Side-chain swaps in a minibinder for 3-hydroxyacyl-ACP dehydratase

The target was 3-hydroxyacyl-ACP dehydratase from Bacteroidota.

Target sequence: MEYEFIVEINPDDTLFQGHFPGRPVLPGVCTIQIVKECICSVLGKDLHFMNISQCKFIGMVDPQIDNRLTITFSYKNDEEQKTMVNASVSNADRVVSKIKAALV

Starting binder: MNELEKEGKVISIETFKIKGKEYTLVFKETKEGNKFALLYENDEKEPILVGKVPFKEEVKEILILLIKLALEEDDEEQLYNLFEYLQ

Predicted starting complex, target first:
Amino acid sequence: MEYEFIVEINPDDTLFQGHFPGRPVLPGVCTIQIVKECICSVLGKDLHFMNISQCKFIGMVDPQIDNRLTITFSYKNDEEQKTMVNASVSNADRVVSKIKAALV
Amino acid sequence: MNELEKEGKVISIETFKIKGKEYTLVFKETKEGNKFALLYENDEKEPILVGKVPFKEEVKEILILLIKLALEEDDEEQLYNLFEYLQ
């Protein structure tokens, strides 16, 4: 079960305010928040990260250059009602982040 | 006290241990409403400022988890990448 989301980032989003005035670069933590929102949308649940076991920031996201993120993820539920997720974030033809995490 | 430590009001403080070493995150907010965290490594004599990380409240929990992960893995590159957006 692999899911794909295409997310368009608004460069004027308040999520960027106070970071880089005049040069809005999406912070890596904001990318992870977007991944969480996509997972919650697919599962129809209000989940939070319990643990992040892997997170790599491979590339920078500049919404002025490329405002389109492709988020792919797979999940499985374990016996303790934890959702184990493996996710990738890409722009154009390039992976910019990889995350492995447990949500509850 | 340097300029980073004097800026803003303290909102909260979180202390934790990773591999036997103690760290402190000091969360602050400026008069303009911008939020940031100061990460300290608590040494035997004096806390050592590791870095400053801006954040929005909605990502605070994720930021804490990522900082802890980087410290647990001794991954200086990952920790540095979290600060990349300060520069």
């Amino acid at each position: 079960m692999e899911y794909e989301f295409i997310v368009e980032i608004n460069p004027d989003d308040t999520l960027f305010q106070g970071h880089f005035p005049g040069r809005p670069v999406l912070p890596g933590v904001c990318t992870i928040q977007i991944v969480k929102e996509c997972i919650c949308s697919v599962l129809g649940k209000d989940l939070h990260f319990m643990n992040i076991s892997q997170c790599k920031f491979i590339g920078m996201v500049d919404p002025q250059i490329d405002n389109r993120l492709t988020i792919t993820f797979s999940y499985k539920n374990d016996e303790e009602q934890k959702t184990m997720v493996n996710a990738s974030v890409s722009n154009a033809d390039r992976v910019v982040s990889k995350i492995k995490a447990a949500l509850v | 006290m340097n300029e980073l430590e004097k800026e803003g009001k303290v909102i909260s403080i979180e202390t934790f241990k990773i591999k036997g070493k103690e760290y402190t995150l000091v969360f602050k907010e400026t008069k303009e409403g911008n939020k940031f965290a100061l990460l300290y490594e608590n040494d035997e004599k004096e806390p050592i400022l590791v870095g400053k990380v801006p954040f929005k409240e909605e990502v605070k929990e994720i930021l804490i988890l990522l900082i802890k992960l980087a410290l647990e893995e001794d991954d200086e590159e990952q920790l540095y990448n979290l600060f990349e957006y300060l520069q």

Every structure and every effect on binding described here was computed, and none was measured.

The first step made two swaps in the binder's first helix, I62Y/L63I. I62 lay against target I32, Q33 and F49, while L63 only grazed target V29. In short, predicted binding was worse. Y62 kept the same neighbors and added a hydrogen bond to Q33, and I63 still grazed V29. However, the binder shifted, so that its V59 left target Q33 and its L66 and L69 left target I52. The bulky ring may have displaced the helix, although neither swap was tested alone. The starting design remained the parent, the design on which the next swaps were made.

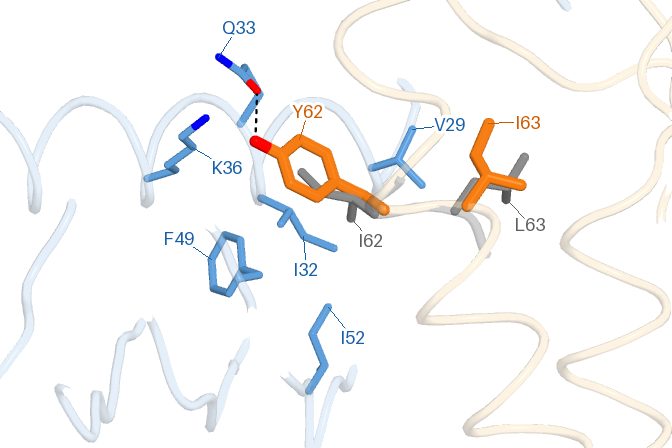
I62Y/L63I near target V29, I32, Q33 and F49, with old side chains in gray, new ones in orange and target residues in blue. Here and below, any dashes link polar atoms that lie close in one sampled model; the discussion ignores those that don't recur across predictions.

Next came E61D/L69I in the same helix. E61 had no consistent partner, whereas L69 rested on the target strand at I52, S53 and Q54. With these swaps in place, the binder was expected to bind far worse, and both were dropped. The variant could not be placed reliably on the target. Aspartate and isoleucine both favor a helix less than the residues they replaced, and isoleucine changes the shape offered to the strand, so either swap could have contributed.

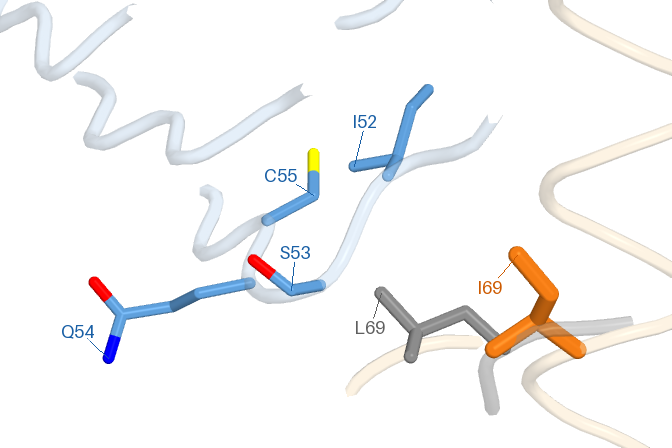
L69I beside target I52, S53, Q54 and C55.

The third step was L65I, at a first-helix leucine that touched target F49 and I52. Modelled binding was lower, and the parent was kept. I65 held on to I52 but lost F49. Isoleucine branches closer to the backbone than leucine, which probably left it unable to reach both. Elsewhere, binder D75 gained a salt bridge with target K56 and binder N81 a hydrogen bond to the backbone of target F57, but these did not compensate.

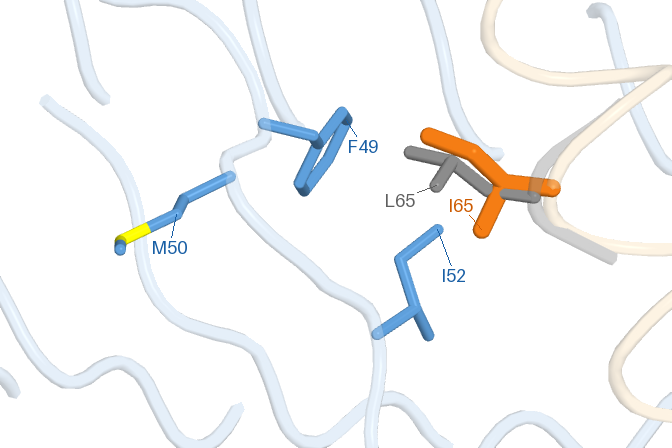
L65I with target F49, M50 and I52.

L65Y/L66Y then replaced two adjacent leucines. L65 contacted target F49 and I52, and L66 contacted target I52, C55 and F57. The predicted effect was strongly unfavorable, and the pair was discarded. No dependable binding arrangement emerged. Two large rings with polar tips probably could not fit where the leucines had met this largely nonpolar surface.

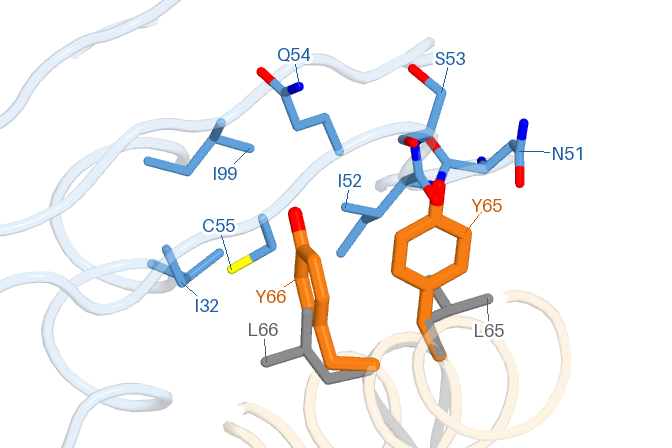
L65Y/L66Y laid onto the earlier design's pose, near target I32, the N51 to C55 stretch and I99.

The fifth step, L82A/L86Y, moved to the binder's C-terminal end. L82, in the second helix, brushed target V29 and F57, and L86, in the following loop, brushed target F20. Predicted engagement with the target intensified, and this variant became the parent. The binder settled into a new position in which the backbone of A82 hydrogen-bonded to the backbones of target G28 and V29, while Y86 made only slight contact with target R23. Binder V53 gained target P27 and V29, and binder P54 gained target L15, although binder K56, L69 and Y85 each lost a partner. The small alanine may have let the backbones approach, but the two swaps were never separated.

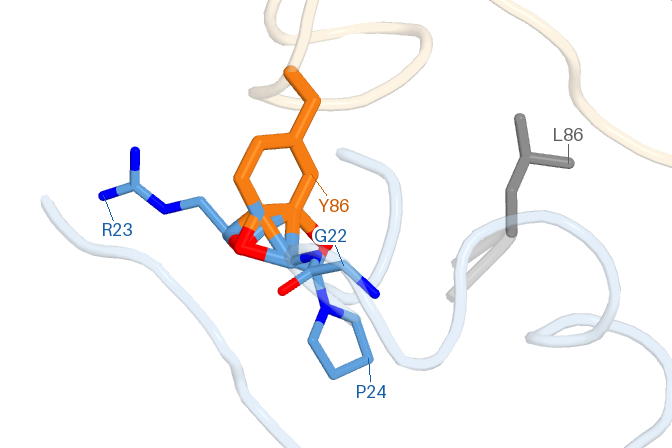
L86Y near target G22, R23 and P24, with the old binder laid onto the new pose.

L65Y was then made alone. In the new parent, L65 lay against target F49, N51 and I52. The prediction was for much worse binding, so leucine stayed. Once more, no trustworthy placement was found. One tyrosine was enough to disrupt the modelled complex, suggesting that this spot had little room for a long aromatic side chain.

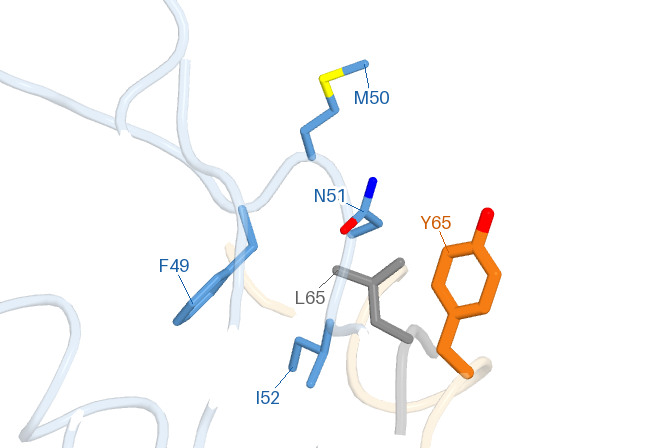
L65Y beside target F49, M50, N51 and I52.

The seventh step applied L65I to the same leucine, with its contacts to target F49, N51 and I52. This binder was expected to bind far worse than the parent and was set aside. I65 reached only I52, and the binder moved. Its K56 picked up target T14 and L15, but its V53 and P54 lost their recently gained contacts. Taken with the tyrosine results, this suggested that the site needed leucine's particular shape as well as its nonpolar character.

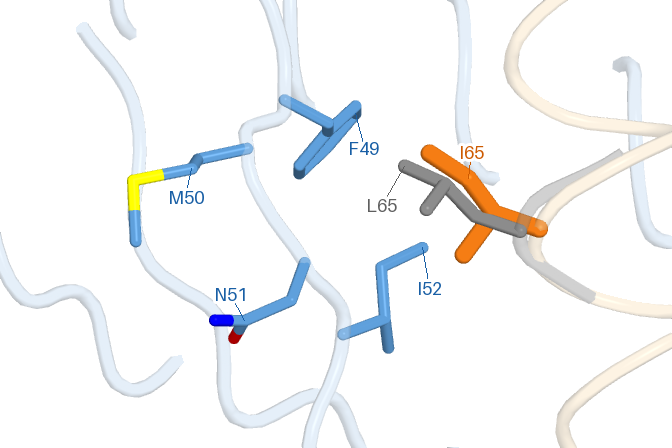
L65I alongside target F49, M50, N51 and I52.

Q87N shortened the binder's last residue, which had no regular contact with the target. Computed binding held about steady, and the swap was not kept. N87 found no partner either, as might be expected when one amide replaces another away from the interface.

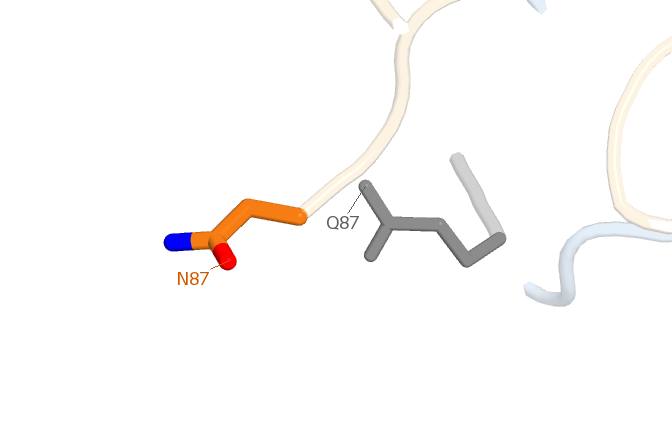
Q87N with the old binder laid onto the new pose and no target residue close enough to be drawn.

The ninth step was V59N, at a first-helix valine that leaned on target V29. Its modelled effect was unfavorable, and valine was retained. N59 still touched V29, and binder A82 and F83 gained target F57 and V29, respectively. However, binder V53 lost target P27 and V29, and binder P54 lost target L15. A polar amide was probably a poor neighbor for the target's valine, and may have unsettled the packing around it.

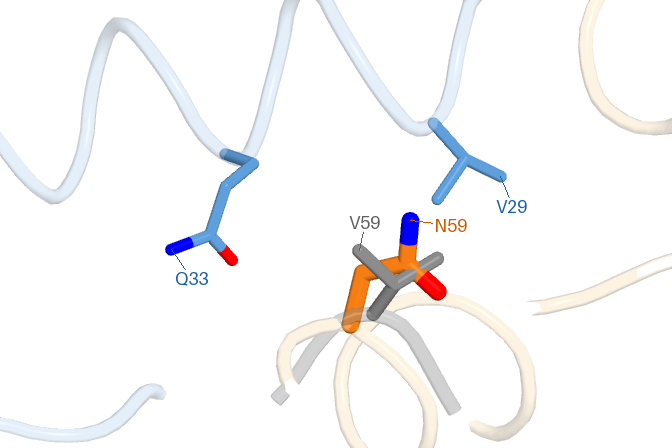
V59N next to target V29 and Q33.

E84D shortened an acidic residue in the binder's C-terminal loop, where E84 touched target H19 and hydrogen-bonded to it. Predicted engagement remained much the same, and the parent stood. D84 preserved both interactions and also touched target P27. The shorter carboxylate apparently did the same job.

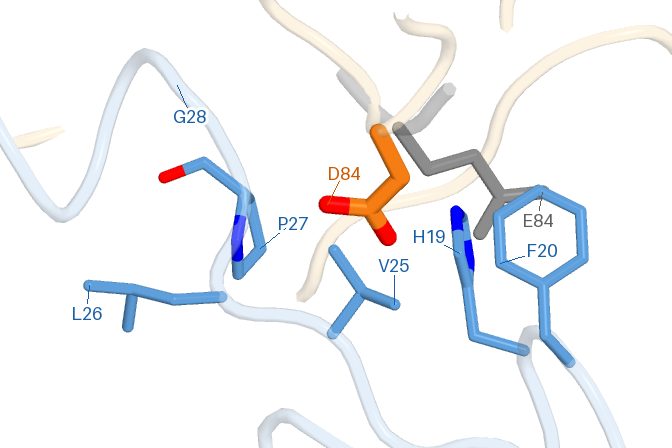
E84D among target H19, F20 and V25 to G28.

The eleventh step was E58S, in the first helix, where E58 lay against target Q33. The prediction was for much better binding, and the variant became the parent. S58 formed a hydrogen bond to Q33 and the binder shifted. Binder K52 now lay against target L15 and hydrogen-bonded to the backbone of target T14 and Q17, while binder V53 lost target P27 and binder E84 lost its packing against target H19. A short hydroxyl side chain probably suited Q33 better than a long charged one, allowing the binder to reseat and engage the target loop.

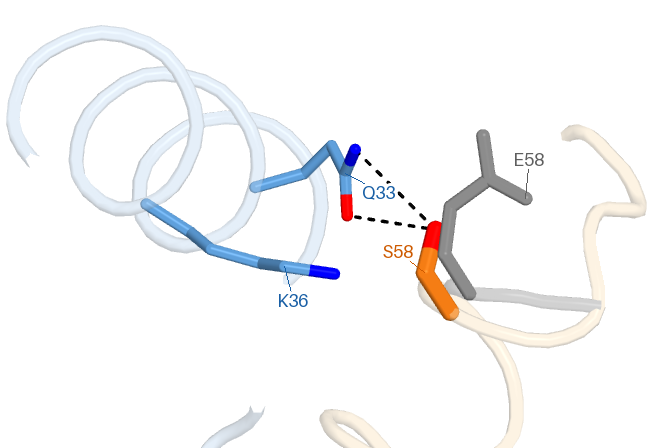
E58S with target Q33 and K36.

N81M followed, in the second helix. N81 touched target F57 and shared a backbone hydrogen bond with target G28. With methionine in place, the binder was expected to bind about as well as before, and the swap was not adopted. M81 kept both interactions, although binder L66 lost target I32. A bond between backbones needs no particular side chain, which may explain the tolerance.

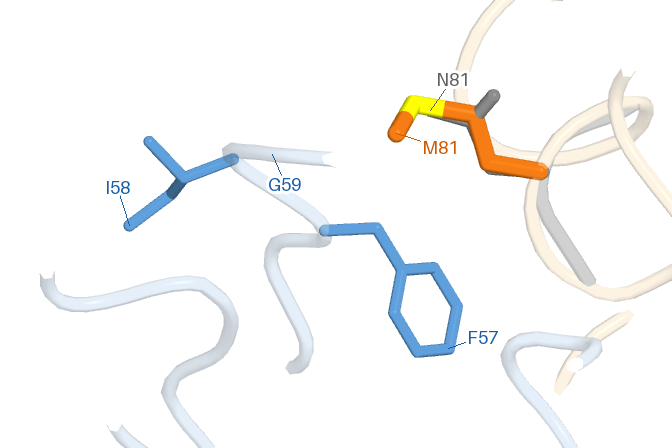
N81M beside target F57, I58 and G59.

The thirteenth step was E84G. In this parent, E84 only skimmed target P24, V25 and P27. Modelled binding was higher, and the swap was carried forward. G84 itself made only faint contact with target V25, P27 and G28, and the gains lay elsewhere. Binder K52 reached target P24, binder V53 regained target P27, and binder N81 hydrogen-bonded to the backbone of target F57, although binder L66 lost target I32. Whereas aspartate had merely shortened the side chain in an earlier parent, glycine removed it, perhaps giving the loop room and flexibility to settle.

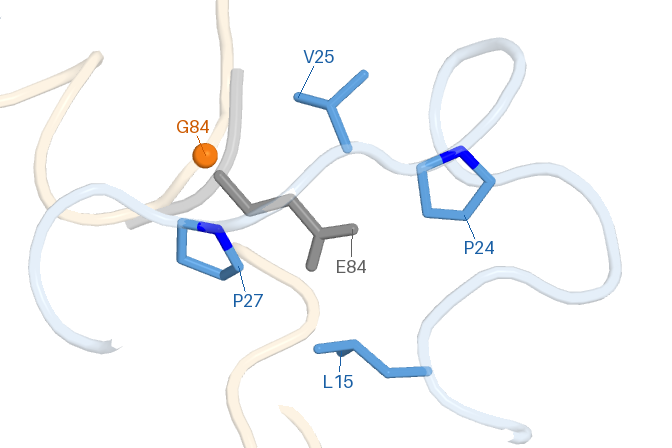
E84G near target L15, P24, V25 and P27.

F36W enlarged a ring on the binder's third strand that rested on target F20. The predicted effect was essentially null, and phenylalanine stayed. W36 made no lasting target contact, binder L4 and V50 also lost F20, and binder K52 lost target P24. Meanwhile, binder Y86 gained target F57 and G59. The gains may have offset the losses, or the F20 contacts may have contributed little.

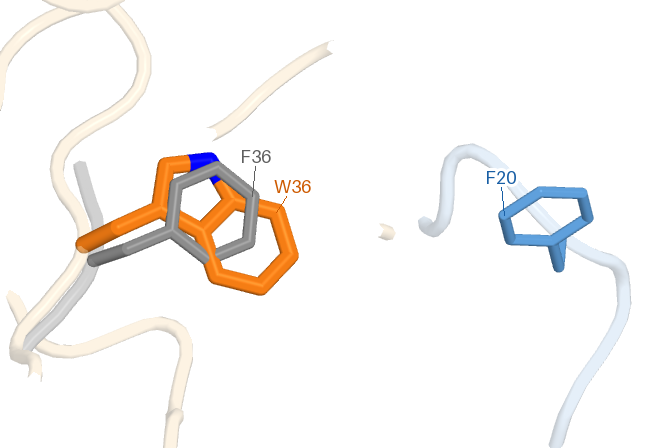
F36W and target F20.

The fifteenth step was N81S. By then N81 touched target F57, hydrogen-bonded to its backbone, and shared a backbone bond with target G28. Computed engagement remained about level, leaving the parent unchanged. S81 lost the hydrogen bond to F57 but kept the other two interactions, while binder V50 lost target F20 and binder K52 lost target P24. As with methionine, the backbone seemed to matter more here than the side chain.

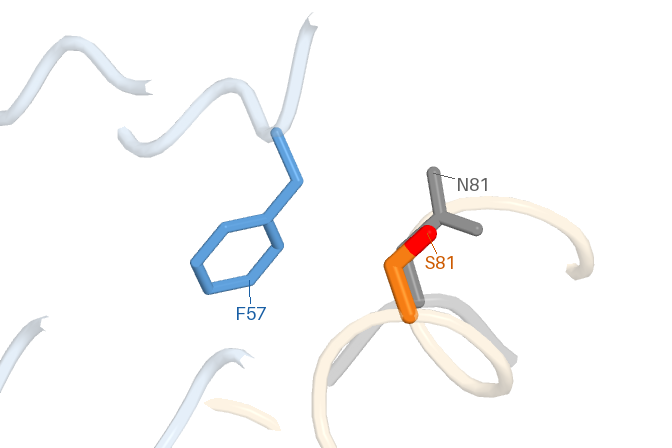
N81S beside target F57.

K28R/Y80K altered the binder's second strand and second helix, where neither original residue had a consistent target partner. The prediction was for little or no change in binding, and the pair was not retained. Neither new residue engaged the target, which probably explains the result. Binder K52 lost target P24 and binder Y85 lost target P21 without evident cost.

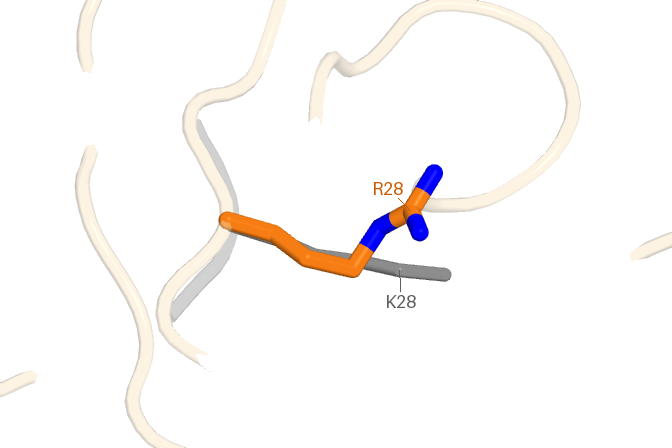
K28R, with no target residue near enough to be drawn.

The best design carried E58S/L82A/E84G/L86Y. It was predicted to bind far better than the starting design, and its interface was modelled with confidence.

Final binder: MNELEKEGKVISIETFKIKGKEYTLVFKETKEGNKFALLYENDEKEPILVGKVPFKESVKEILILLIKLALEEDDEEQLYNAFGYYQ

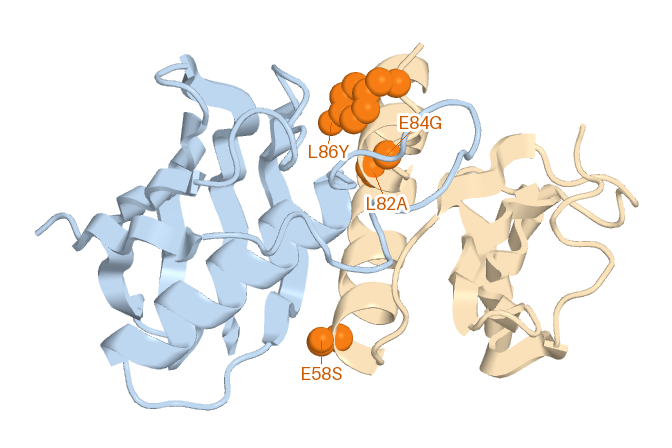
The whole final complex, with the target in pale blue, the binder in pale orange and side chains that differ from the start as orange spheres.

For this target, the predictions favored a nonpolar helix face, made of binder V59, I62, L63, L65, L66 and L69, laid across target V29, I32, F49 and the strand running from N51 to F57. Leucine was preferred at binder position 65, and valine over asparagine at 59. Beside that face, a small hydrogen-bonding serine at 58 suited target Q33, in a pose where binder K52 bonded to the backbone of target T14 and Q17. The binder's C-terminal end was favored with glycine at 84 and with alanine at 82, the latter tested only alongside Y86. Backbone bonds joined binder positions 81 and 82 to target G28 and V29, and position 81 accepted asparagine, methionine or serine. Binder D75 and Q78 also engaged target K56 and F57, though neither was varied.

The predictions argued against tyrosine or isoleucine at binder position 65 and against an amide at 59. The pairs I62Y/L63I, E61D/L69I and L65Y/L66Y were also disfavored, pointing to a first helix with little tolerance for added bulk or altered branching. A larger ring against target F20 and swaps away from the interface brought no predicted benefit.